# Nanobody substitutions against a Pedobacter DUF3887 domain-containing protein

Target sequence: MRVSLFLLFISFSNVVFAQDKVAEKTIQKFLIDFNSAKYDDIYGTFSSGFKLKMTKEETTKYLSKIHDMIDGFKSAEFKFMQDRNFYYLFSCKDKNINADFLCSINLDGKFDYLTFKRIGGSGNPPIVGKLKQ

Starting nanobody, numbered sequentially along the chain: QVQLVESGGGVVQPGRSLRLSCAASGFTSGIVTGGWYRQAPGKQRELVASINTYVSRINYADSVKGRFTISRDNSKNTMYLQMNSLKPEDTAVYYCATGLGFQLRYSDVVHWGQGTQVTVSS

In silico complex, binder last:
């Protein structure tokens, strides 16, 4: 039993590190597809579970609405991860606009969830659950 | 900054109705989803209803389906919760909530109202 606890500790450390590389690939593809309005390709990166919560048509309408608020994304800066939830700060092509993006990305590099928490002028990304003053 | 102000709470007998309102002010152009959470004493906040009028999606907690109706008047930046056939189990503080996500999961909420008390008792 104590040997099992020791092995679990080591395994958790390695999994967390490997996940960051997978998430970066997924995020970079998202930026490219979003900027090119390839929303069907973005939908293709959703996990089966996430596709049960959003249809392809709903995904297109939602992402198109977000796209209308900005002039495109220039880059993504990883800020923070907790419990497989990834926090990114997206810089827009307009240097005065950025966005807080939160997501969950599984080990296959598919989105289990995504949301925008803020879009607008400069702001610090929240620590999970904190987007305030 | 968006500000959310709830109104319409009160004390009512079981079987009666209440209508909650949530008026949004400030920079509201980015609101995509809205909804109502509630918190009974000693419990966690739970989603009651959410509306994403942009994709024509409305969701309800199972415990309120058929009794509660969420709606939104975008011209007034006001969201409503019609609560019919109220039960003692509906007693809670009700919070208006909004966000930019497709859904209104707790972690997706960007702005919270201050809450309005609903008490259903004999």
């Amino acid at each position: 039993m104590r040997v099992s606890l020791f092995l679990l500790f080591i395994s958790f450390s390695n999994v967390v590190f490997a996940q960051d590389k997978v998430a970066e690939k997924t995020i970079q593809k998202f930026l490219i597809d979003f900027n090119s309005a390839k929303y069907d390709d973005i939908y293709g990166t959703f996990s089966s579970g996430f596709k049960l919560k959003m249809t392809k048509e709903e995904t297109t309408k939602y992402l198109s609405k977000i796209h209308d608020m900005i002039d495109g994304f220039k880059s993504a800066e990883f800020k923070f991860m907790q419990d497989r939830n990834f926090y990114y700060l997206f810089s827009c092509k307009d240097k005065n606009i950025n966005a807080d993006f939160l997501c969950s990305i599984n080990l296959d590099g598919k989105f289990d969830y995504l949301t925008f928490k803020r879009i607008g002028g400069s702001g610090n990304p929240p620590i999970v659950g904190k987007l305030k003053q | 900054q968006v500000q959310l102000v709830e109104s319409g709470g009160g004390v009512v007998q079981p079987g009666r109705s209440l209508r909650l309102s949530c008026a949004a002010s400030g920079f509201t152009s980015g609101i995509v989803t809205g909804g109502w959470y509630r918190q009974a004493p000693g419990k966690q906040r739970e989603l009651v209803a959410s509306i994403n009028t942009y994709v024509s999606r409305i969701n309800y907690a199972d415990s309120v389906k058929g009794r509660f109706t969420i709606s939104r008047d975008n011209s007034k930046n006001t969201m409503y919760l019609q609560m019919n056939s109220l039960k003692p189990e509906d007693t809670a503080v009700y919070y208006c909530a909004t966000g930019l996500g497709f859904q209104l999961r707790y972690s997706d909420v960007v702005h919270w109202g201050q809450g309005t008390q609903v008490t259903v008792s004999s």

Every structure and every effect on binding here is computed, not measured, and reflects how a predictive model judges the interface.

## 1. L100Y

Q: In the binder's CDR3, Leu100 lies against target Met69, Phe116 and Arg118, and its backbone hydrogen-bonds to target Tyr62. What happens to predicted binding with L100Y?

A: It gets much weaker, so the starting design remains the template, the best design so far. The mutant cannot be placed reliably on the target. A rigid ring may be too bulky for this site.

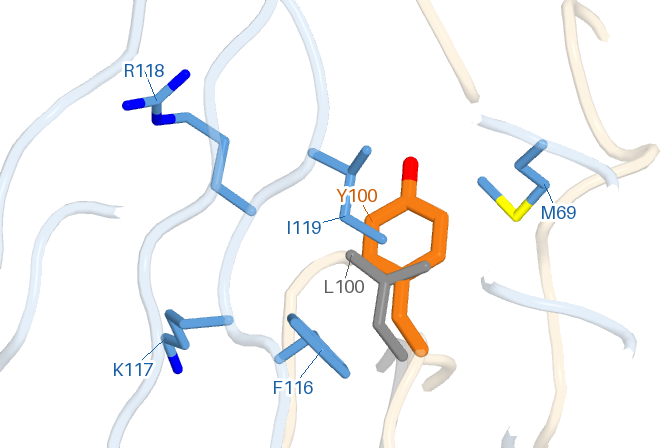
L100Y near target Met69, Phe116 and Arg118, with the old side chain gray, the new one orange and target residues blue. The close-ups each come from a single predicted structure, whose polar contacts are dashed; the discussion ignores those that don't recur across predictions.

## 2. Y54Q

Q: Tyr54, in the binder's CDR2, rests on Lys65 in a target helix. Is predicted binding lower or higher after Y54Q?

A: Far lower, and the template stands. No dependable pose emerges, but polar glutamine is plausibly a poor partner for the hydrocarbon stem of a lysine.

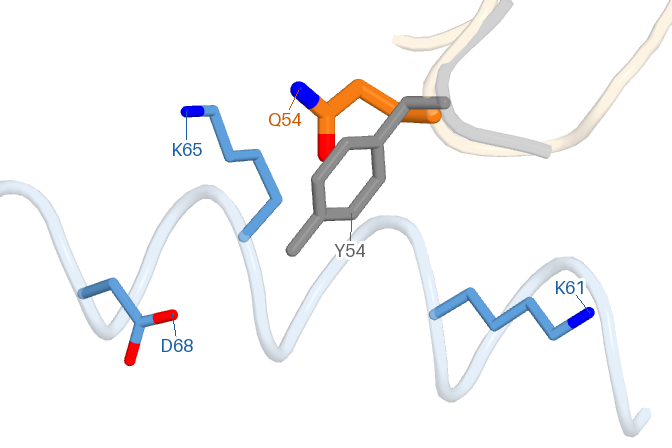
Y54Q overlaid on the template's pose, beside target Lys61, Lys65 and Asp68.

## 3. Y54V

Q: Y54V replaces the same binder tyrosine next to target Lys65. Does it tighten or loosen the modelled complex?

A: It tightens it, and this mutant becomes the template. Val54 touches target Lys61 as well as Lys65. A compact, nonpolar side chain probably fits against the two lysine stems better than the ring does.

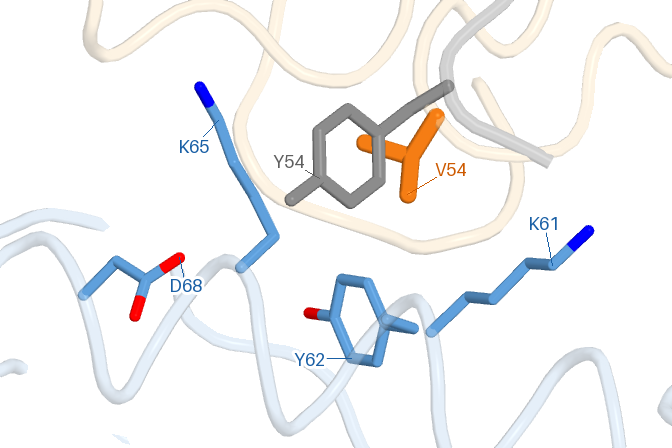
Y54V with target Lys61, Tyr62 and Lys65.

## 4. L100Q

Q: Binder Leu100 now sits among target Met69, Phe116, Arg118 and Ile119. Does L100Q compromise predicted binding relative to the template?

A: Yes, severely, so leucine stays. Gln100 keeps the backbone bond to target Tyr62 and hydrogen-bonds to the Ile119 backbone, while binder Gly101 gains a backbone bond to target Phe116. However, only Ile119 remains as a packing partner. The new bonds apparently cannot repay the lost hydrophobic contact.

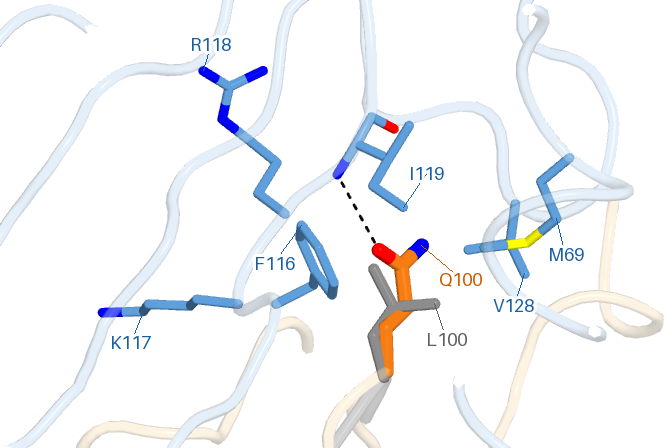
L100Q among target Met69, Phe116, Arg118 and Ile119.

## 5. V110D

Q: Val110, in the binder's CDR3, leans on Lys117 in a target strand. What is expected to happen to binding with V110D?

A: It improves, and Asp110 joins the template. The aspartate still lies against target Lys117, adding a salt bridge to it and a hydrogen bond to the Arg118 backbone. Binder Leu100 also reaches Lys117. A negative charge likely suits this basic stretch of the target.

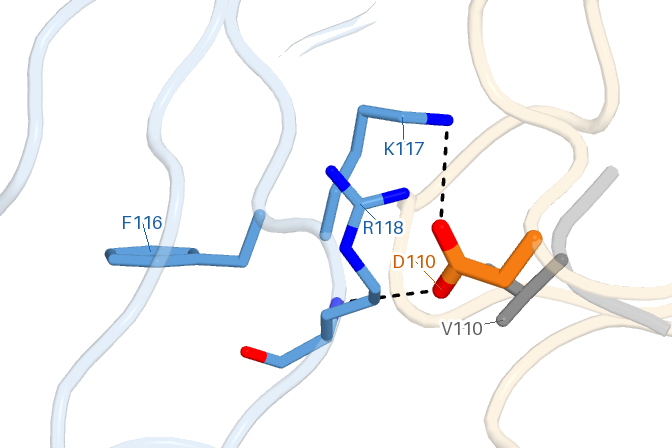
V110D beside target Phe116, Lys117 and Arg118.

## 6. F102A

Q: Phe102, in the binder's CDR3, contacts target Met54, Glu58 and Tyr62. Is computed binding lower or higher after F102A?

A: Much lower, so phenylalanine is kept. Ala102 still touches target Met54 and Tyr62 but not Glu58, and binder Arg57 loses its hydrogen bond to the backbone of target Lys53. A methyl group probably leaves most of the ring's space empty.

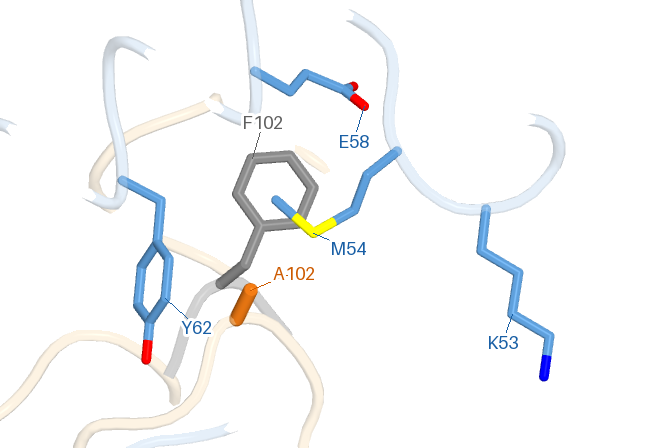
F102A with target Met54, Glu58 and Tyr62.

## 7. F102P/D110E

Q: Binder Phe102 meets target Met54, Glu58 and Tyr62, while binder Asp110 bonds with target Lys117 and Arg118. In the model, does F102P/D110E tighten or loosen the complex?

A: It loosens it greatly, and neither substitution is kept. Pro102 touches target Met54, Tyr62 and Thr115, Glu110 only grazes Lys117 and Arg118, and binder Leu100 loses contact with Lys117. The missing ring is a likely cause, though this mutant alone cannot separate the two changes.

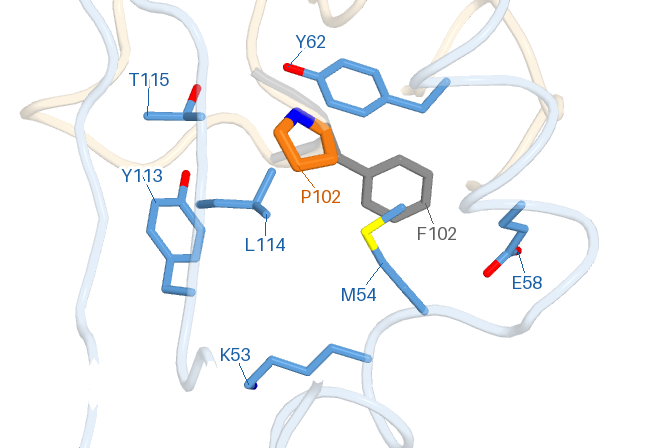
F102P near target Met54, Tyr62 and Thr115.

## 8. D110E

Q: Binder Asp110 forms a salt bridge with target Lys117 and a hydrogen bond to the Arg118 backbone. Does D110E alone compromise predicted binding?

A: No, it roughly matches the template, which keeps Asp110. Glu110 rests on target Arg118 without either bond, and binder Leu100 again parts from target Lys117. The charge may therefore matter more than any particular bond. This result also points to proline as the main problem in mutant 7.

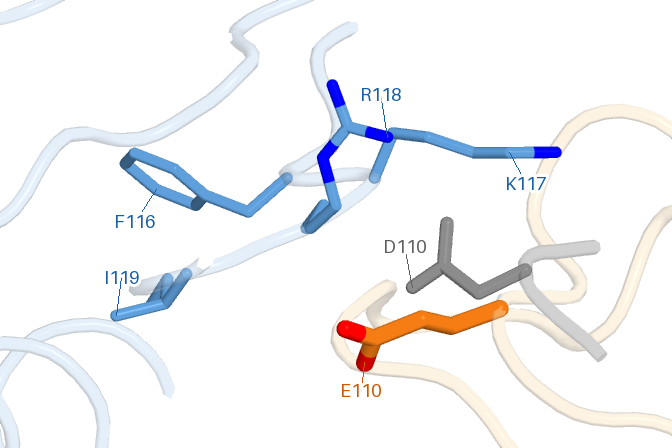
D110E beside target Lys117 and Arg118.

## 9. S29Y/L100Q

Q: Ser29, in the binder's CDR1, only brushes target Lys65 and Met69, while binder Leu100 covers target Met69 and Phe116 through Ile119. What happens to predicted binding with S29Y/L100Q?

A: It becomes far weaker, and the template stands. There is no trustworthy pose from which to read contacts. L100Q was already damaging alone, so the most that can be said of Tyr29 is that it fails to rescue it.

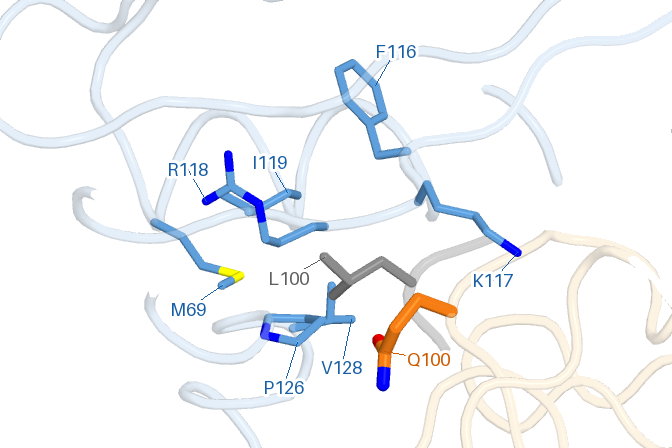
L100Q with target Met69 and Phe116 through Ile119.

## 10. V54F/F102S

Q: Binder Val54 touches target Lys61 and Lys65, and binder Phe102 touches target Met54, Glu58 and Tyr62. Is modelled binding lower or higher after V54F/F102S?

A: Far lower, so both are dropped. The mutant's position on the target is uncertain. Small, polar serine probably leaves a gap at 102, as alanine seems to, and the contribution of Phe54 cannot be separated out.

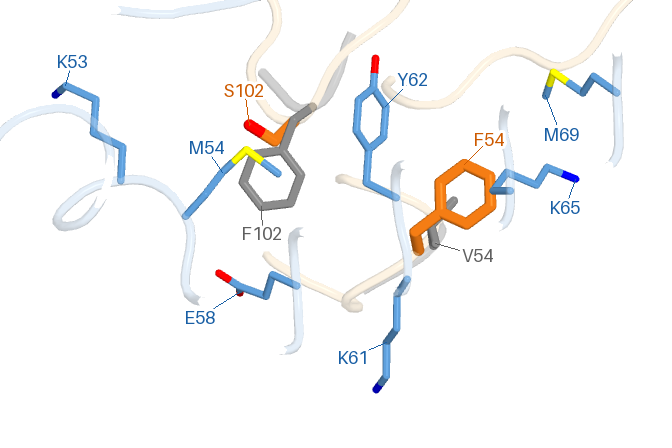
V54F/F102S overlaid on the template's pose, with target Met54, Glu58, Lys61, Tyr62 and Lys65.

## 11. G99S/Y106E

Q: In the binder's CDR3, Gly99 has no consistent target contact, and Tyr106 lies against target Gln133. Does G99S/Y106E tighten or loosen the computed complex?

A: Neither; it is about the same, and the template is retained. Neither new residue has a lasting contact with the target, which suggests that the tyrosine's contact with Gln133 contributes little.

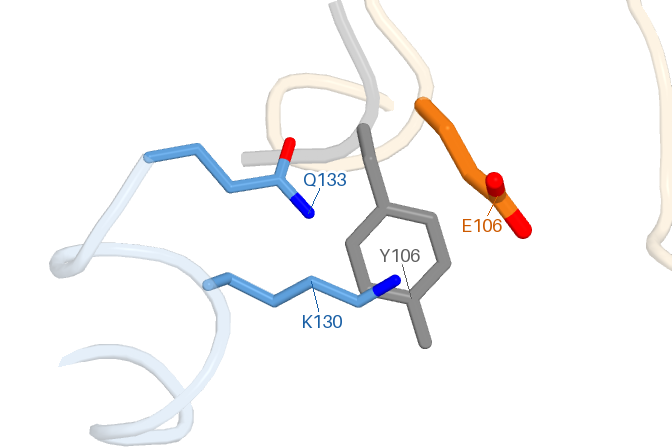
Y106E near target Lys130 and Gln133.

## 12. F102W

Q: The ring of binder Phe102 sits against target Met54, Glu58 and Tyr62. Is F102W expected to compromise binding?

A: Yes, and Phe102 stays. Trp102 gives up target Glu58 but adds Phe50, Lys53, Tyr113 and a hydrogen bond to the Leu114 backbone. Elsewhere, binder Val32, Arg57 and Gly101 gain contacts, while Val55 stops packing against target Lys61 and Asp110 against target Lys117. The larger ring may shift the binder enough to outweigh its extra contacts.

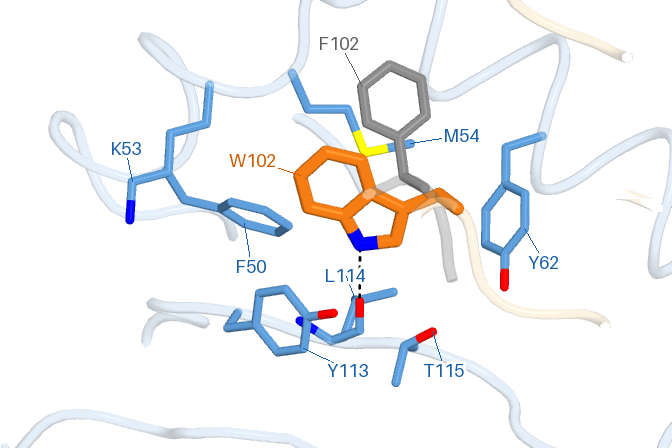
F102W among target Phe50, Met54, Tyr62, Tyr113 and Leu114.

## 13. V55R

Q: Val55, in the binder's CDR2, rests on Glu58 and Lys61 in a target helix. What happens to computed binding with V55R?

A: It weakens sharply, so valine remains. Arg55 forms a salt bridge with target Glu58 but leaves Lys61. Despite gains at binder Val32 and Gln103, Val54 loses target Lys65 and Arg57 loses its bond to target Lys53. The long side chain seems to disturb the fit of CDR2.

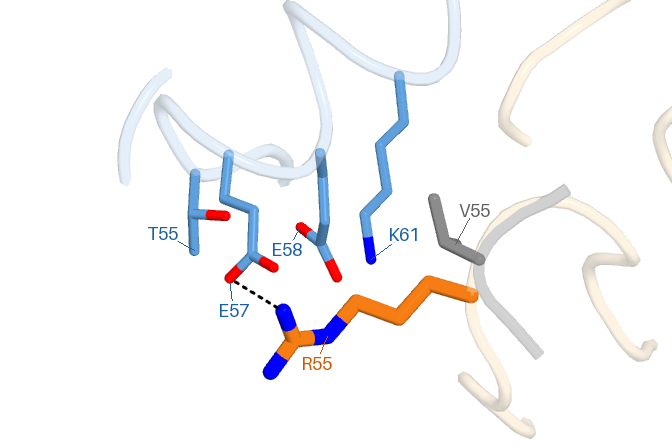
V55R beside target Glu57, Glu58 and Lys61.

## 14. F102Y

Q: F102Y adds a hydroxyl to the binder ring that contacts target Met54, Glu58 and Tyr62. Is predicted binding lower or higher?

A: Lower, and the template is unchanged. Tyr102 trades target Glu58 for Phe50. Binder Arg105 gains a hydrogen bond to the backbone of target Gln133, but binder Ser107 loses its backbone bond to target Lys117. This largely nonpolar site may have little room for a hydroxyl.

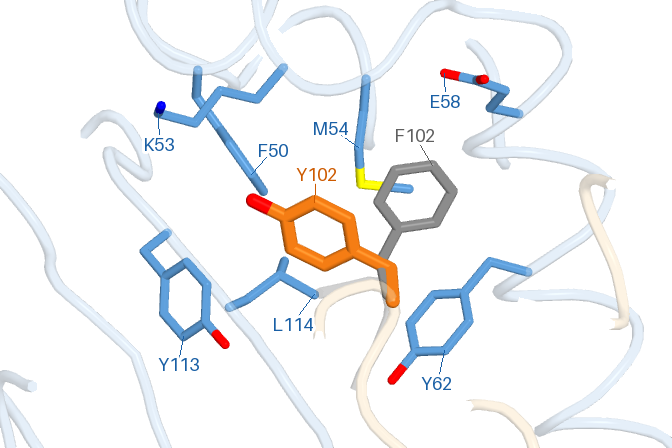
F102Y with target Phe50, Met54, Glu58 and Tyr62.

## 15. V55F

Q: V55F puts a ring where binder Val55 meets target Glu58 and Lys61. Does it tighten or loosen the modelled complex?

A: It loosens it, so Val55 is kept. Phe55 touches target Met54 and Glu58 but not Lys61, and binder Phe102 exchanges target Glu58 for Phe50. Together with the arginine result, this suggests that position 55 needs a small side chain.

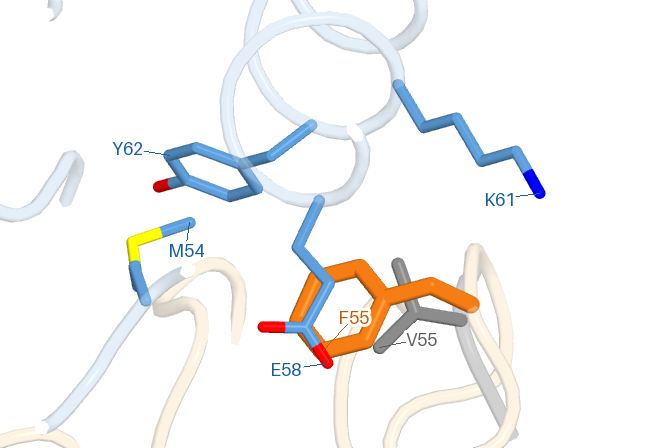
V55F near target Met54, Glu58 and Lys61.

## 16. L100M/Y106Q

Q: Binder Leu100 covers target Met69 and Phe116 through Ile119, and binder Tyr106 touches target Gln133. Does L100M/Y106Q compromise predicted binding?

A: No, it is about level with the template, which stays. Met100 keeps all of leucine's contacts, Gln106 has no stable partner, and binder Gly101, Arg105 and Asp110 gain contacts without evident benefit. Methionine probably succeeds where tyrosine and glutamine fail because it is both flexible and nonpolar.

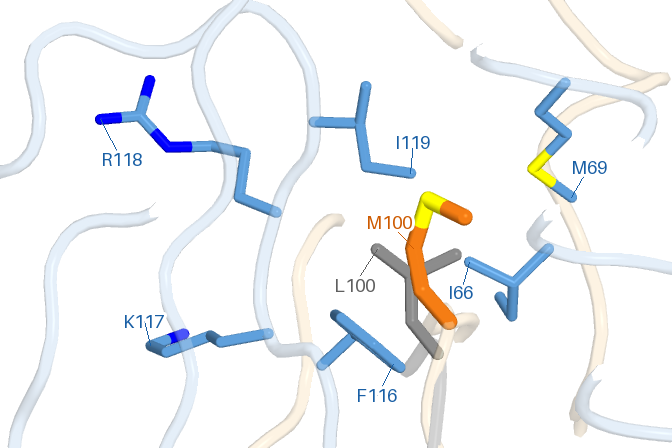
L100M among target Ile66, Met69, Phe116 and Ile119.

## 17. G30R/Q103F

Q: Binder Gly30, in CDR1, scarcely reaches target Met69, and binder Gln103, in CDR3, just grazes target Lys53. What happens to predicted binding with G30R/Q103F?

A: It improves, and both substitutions enter the template. Arg30 lies along target Met69 and hydrogen-bonds to the Ile119 backbone. Phe103 settles against target Lys53, Met54 and Tyr113, and binder Arg105 gains a hydrogen bond to that tyrosine. Both new residues appear to cover underused surface, but neither can be credited alone.

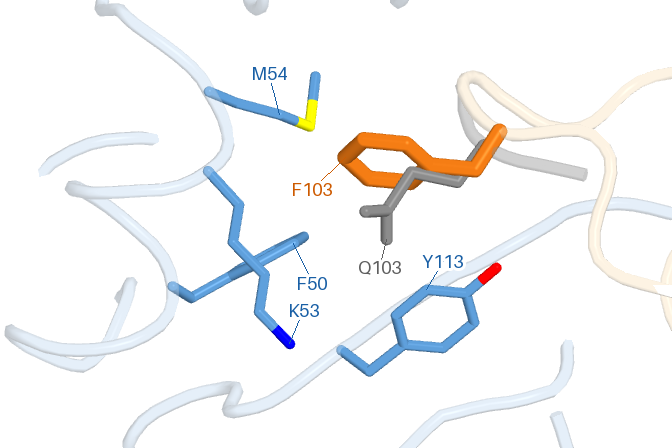
Q103F with target Lys53, Met54 and Tyr113.

## 18. V54I

Q: Binder Val54 sits against target Lys61 and Lys65. Is computed binding lower or higher after V54I?

A: Neither; it is essentially the same, and Val54 stays. Ile54 keeps both lysines and also reaches target Tyr62. The site seems to accept either branched, nonpolar residue.

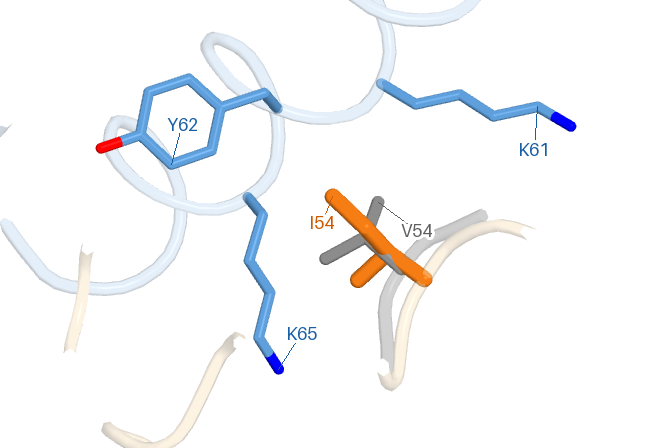
V54I beside target Lys61, Tyr62 and Lys65.

## The best design and what the target favors

The best design carries G30R/Y54V/Q103F/V110D. Its interface is modelled with confidence, and it is predicted to bind far better than the start.

Its sequence: QVQLVESGGGVVQPGRSLRLSCAASGFTSRIVTGGWYRQAPGKQRELVASINTVVSRINYADSVKGRFTISRDNSKNTMYLQMNSLKPEDTAVYYCATGLGFFLRYSDVDHWGQGTQVTVSS

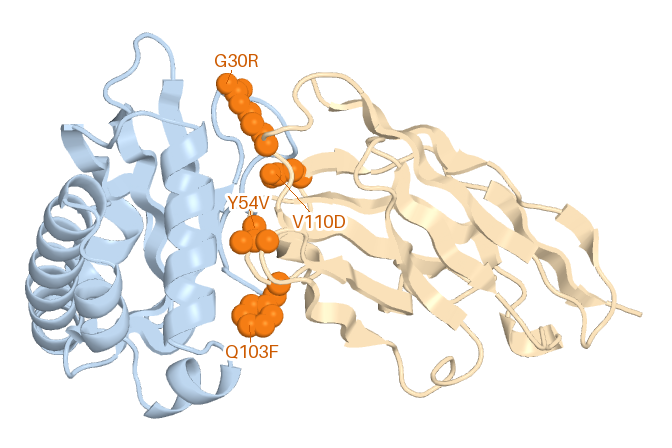
The whole final complex, with the target pale blue, the binder pale orange and the side chains that differ from the start as orange spheres.

The predictions favor two hydrophobic anchors in the binder's CDR3. Position 100 suits leucine or methionine, against target Met69 and Phe116 through Ile119. Position 102 suits phenylalanine, against target Met54, Glu58 and Tyr62. In CDR2, they favor compact, nonpolar residues along the target helix: valine or isoleucine at 54, and valine at 55.

Around this core, they favor an acidic residue at binder position 110, near target Lys117 and Arg118, and the pairing of binder Arg30 with Phe103. Binder positions 99 and 106 appear tolerant of the changes tried.

The predictions argue against glutamine at binder position 54 or 100, tyrosine at 100, large side chains at 55, and either removing or enlarging the ring at 102. A new hydrogen bond or salt bridge does not appear to make up for disturbed packing at these sites.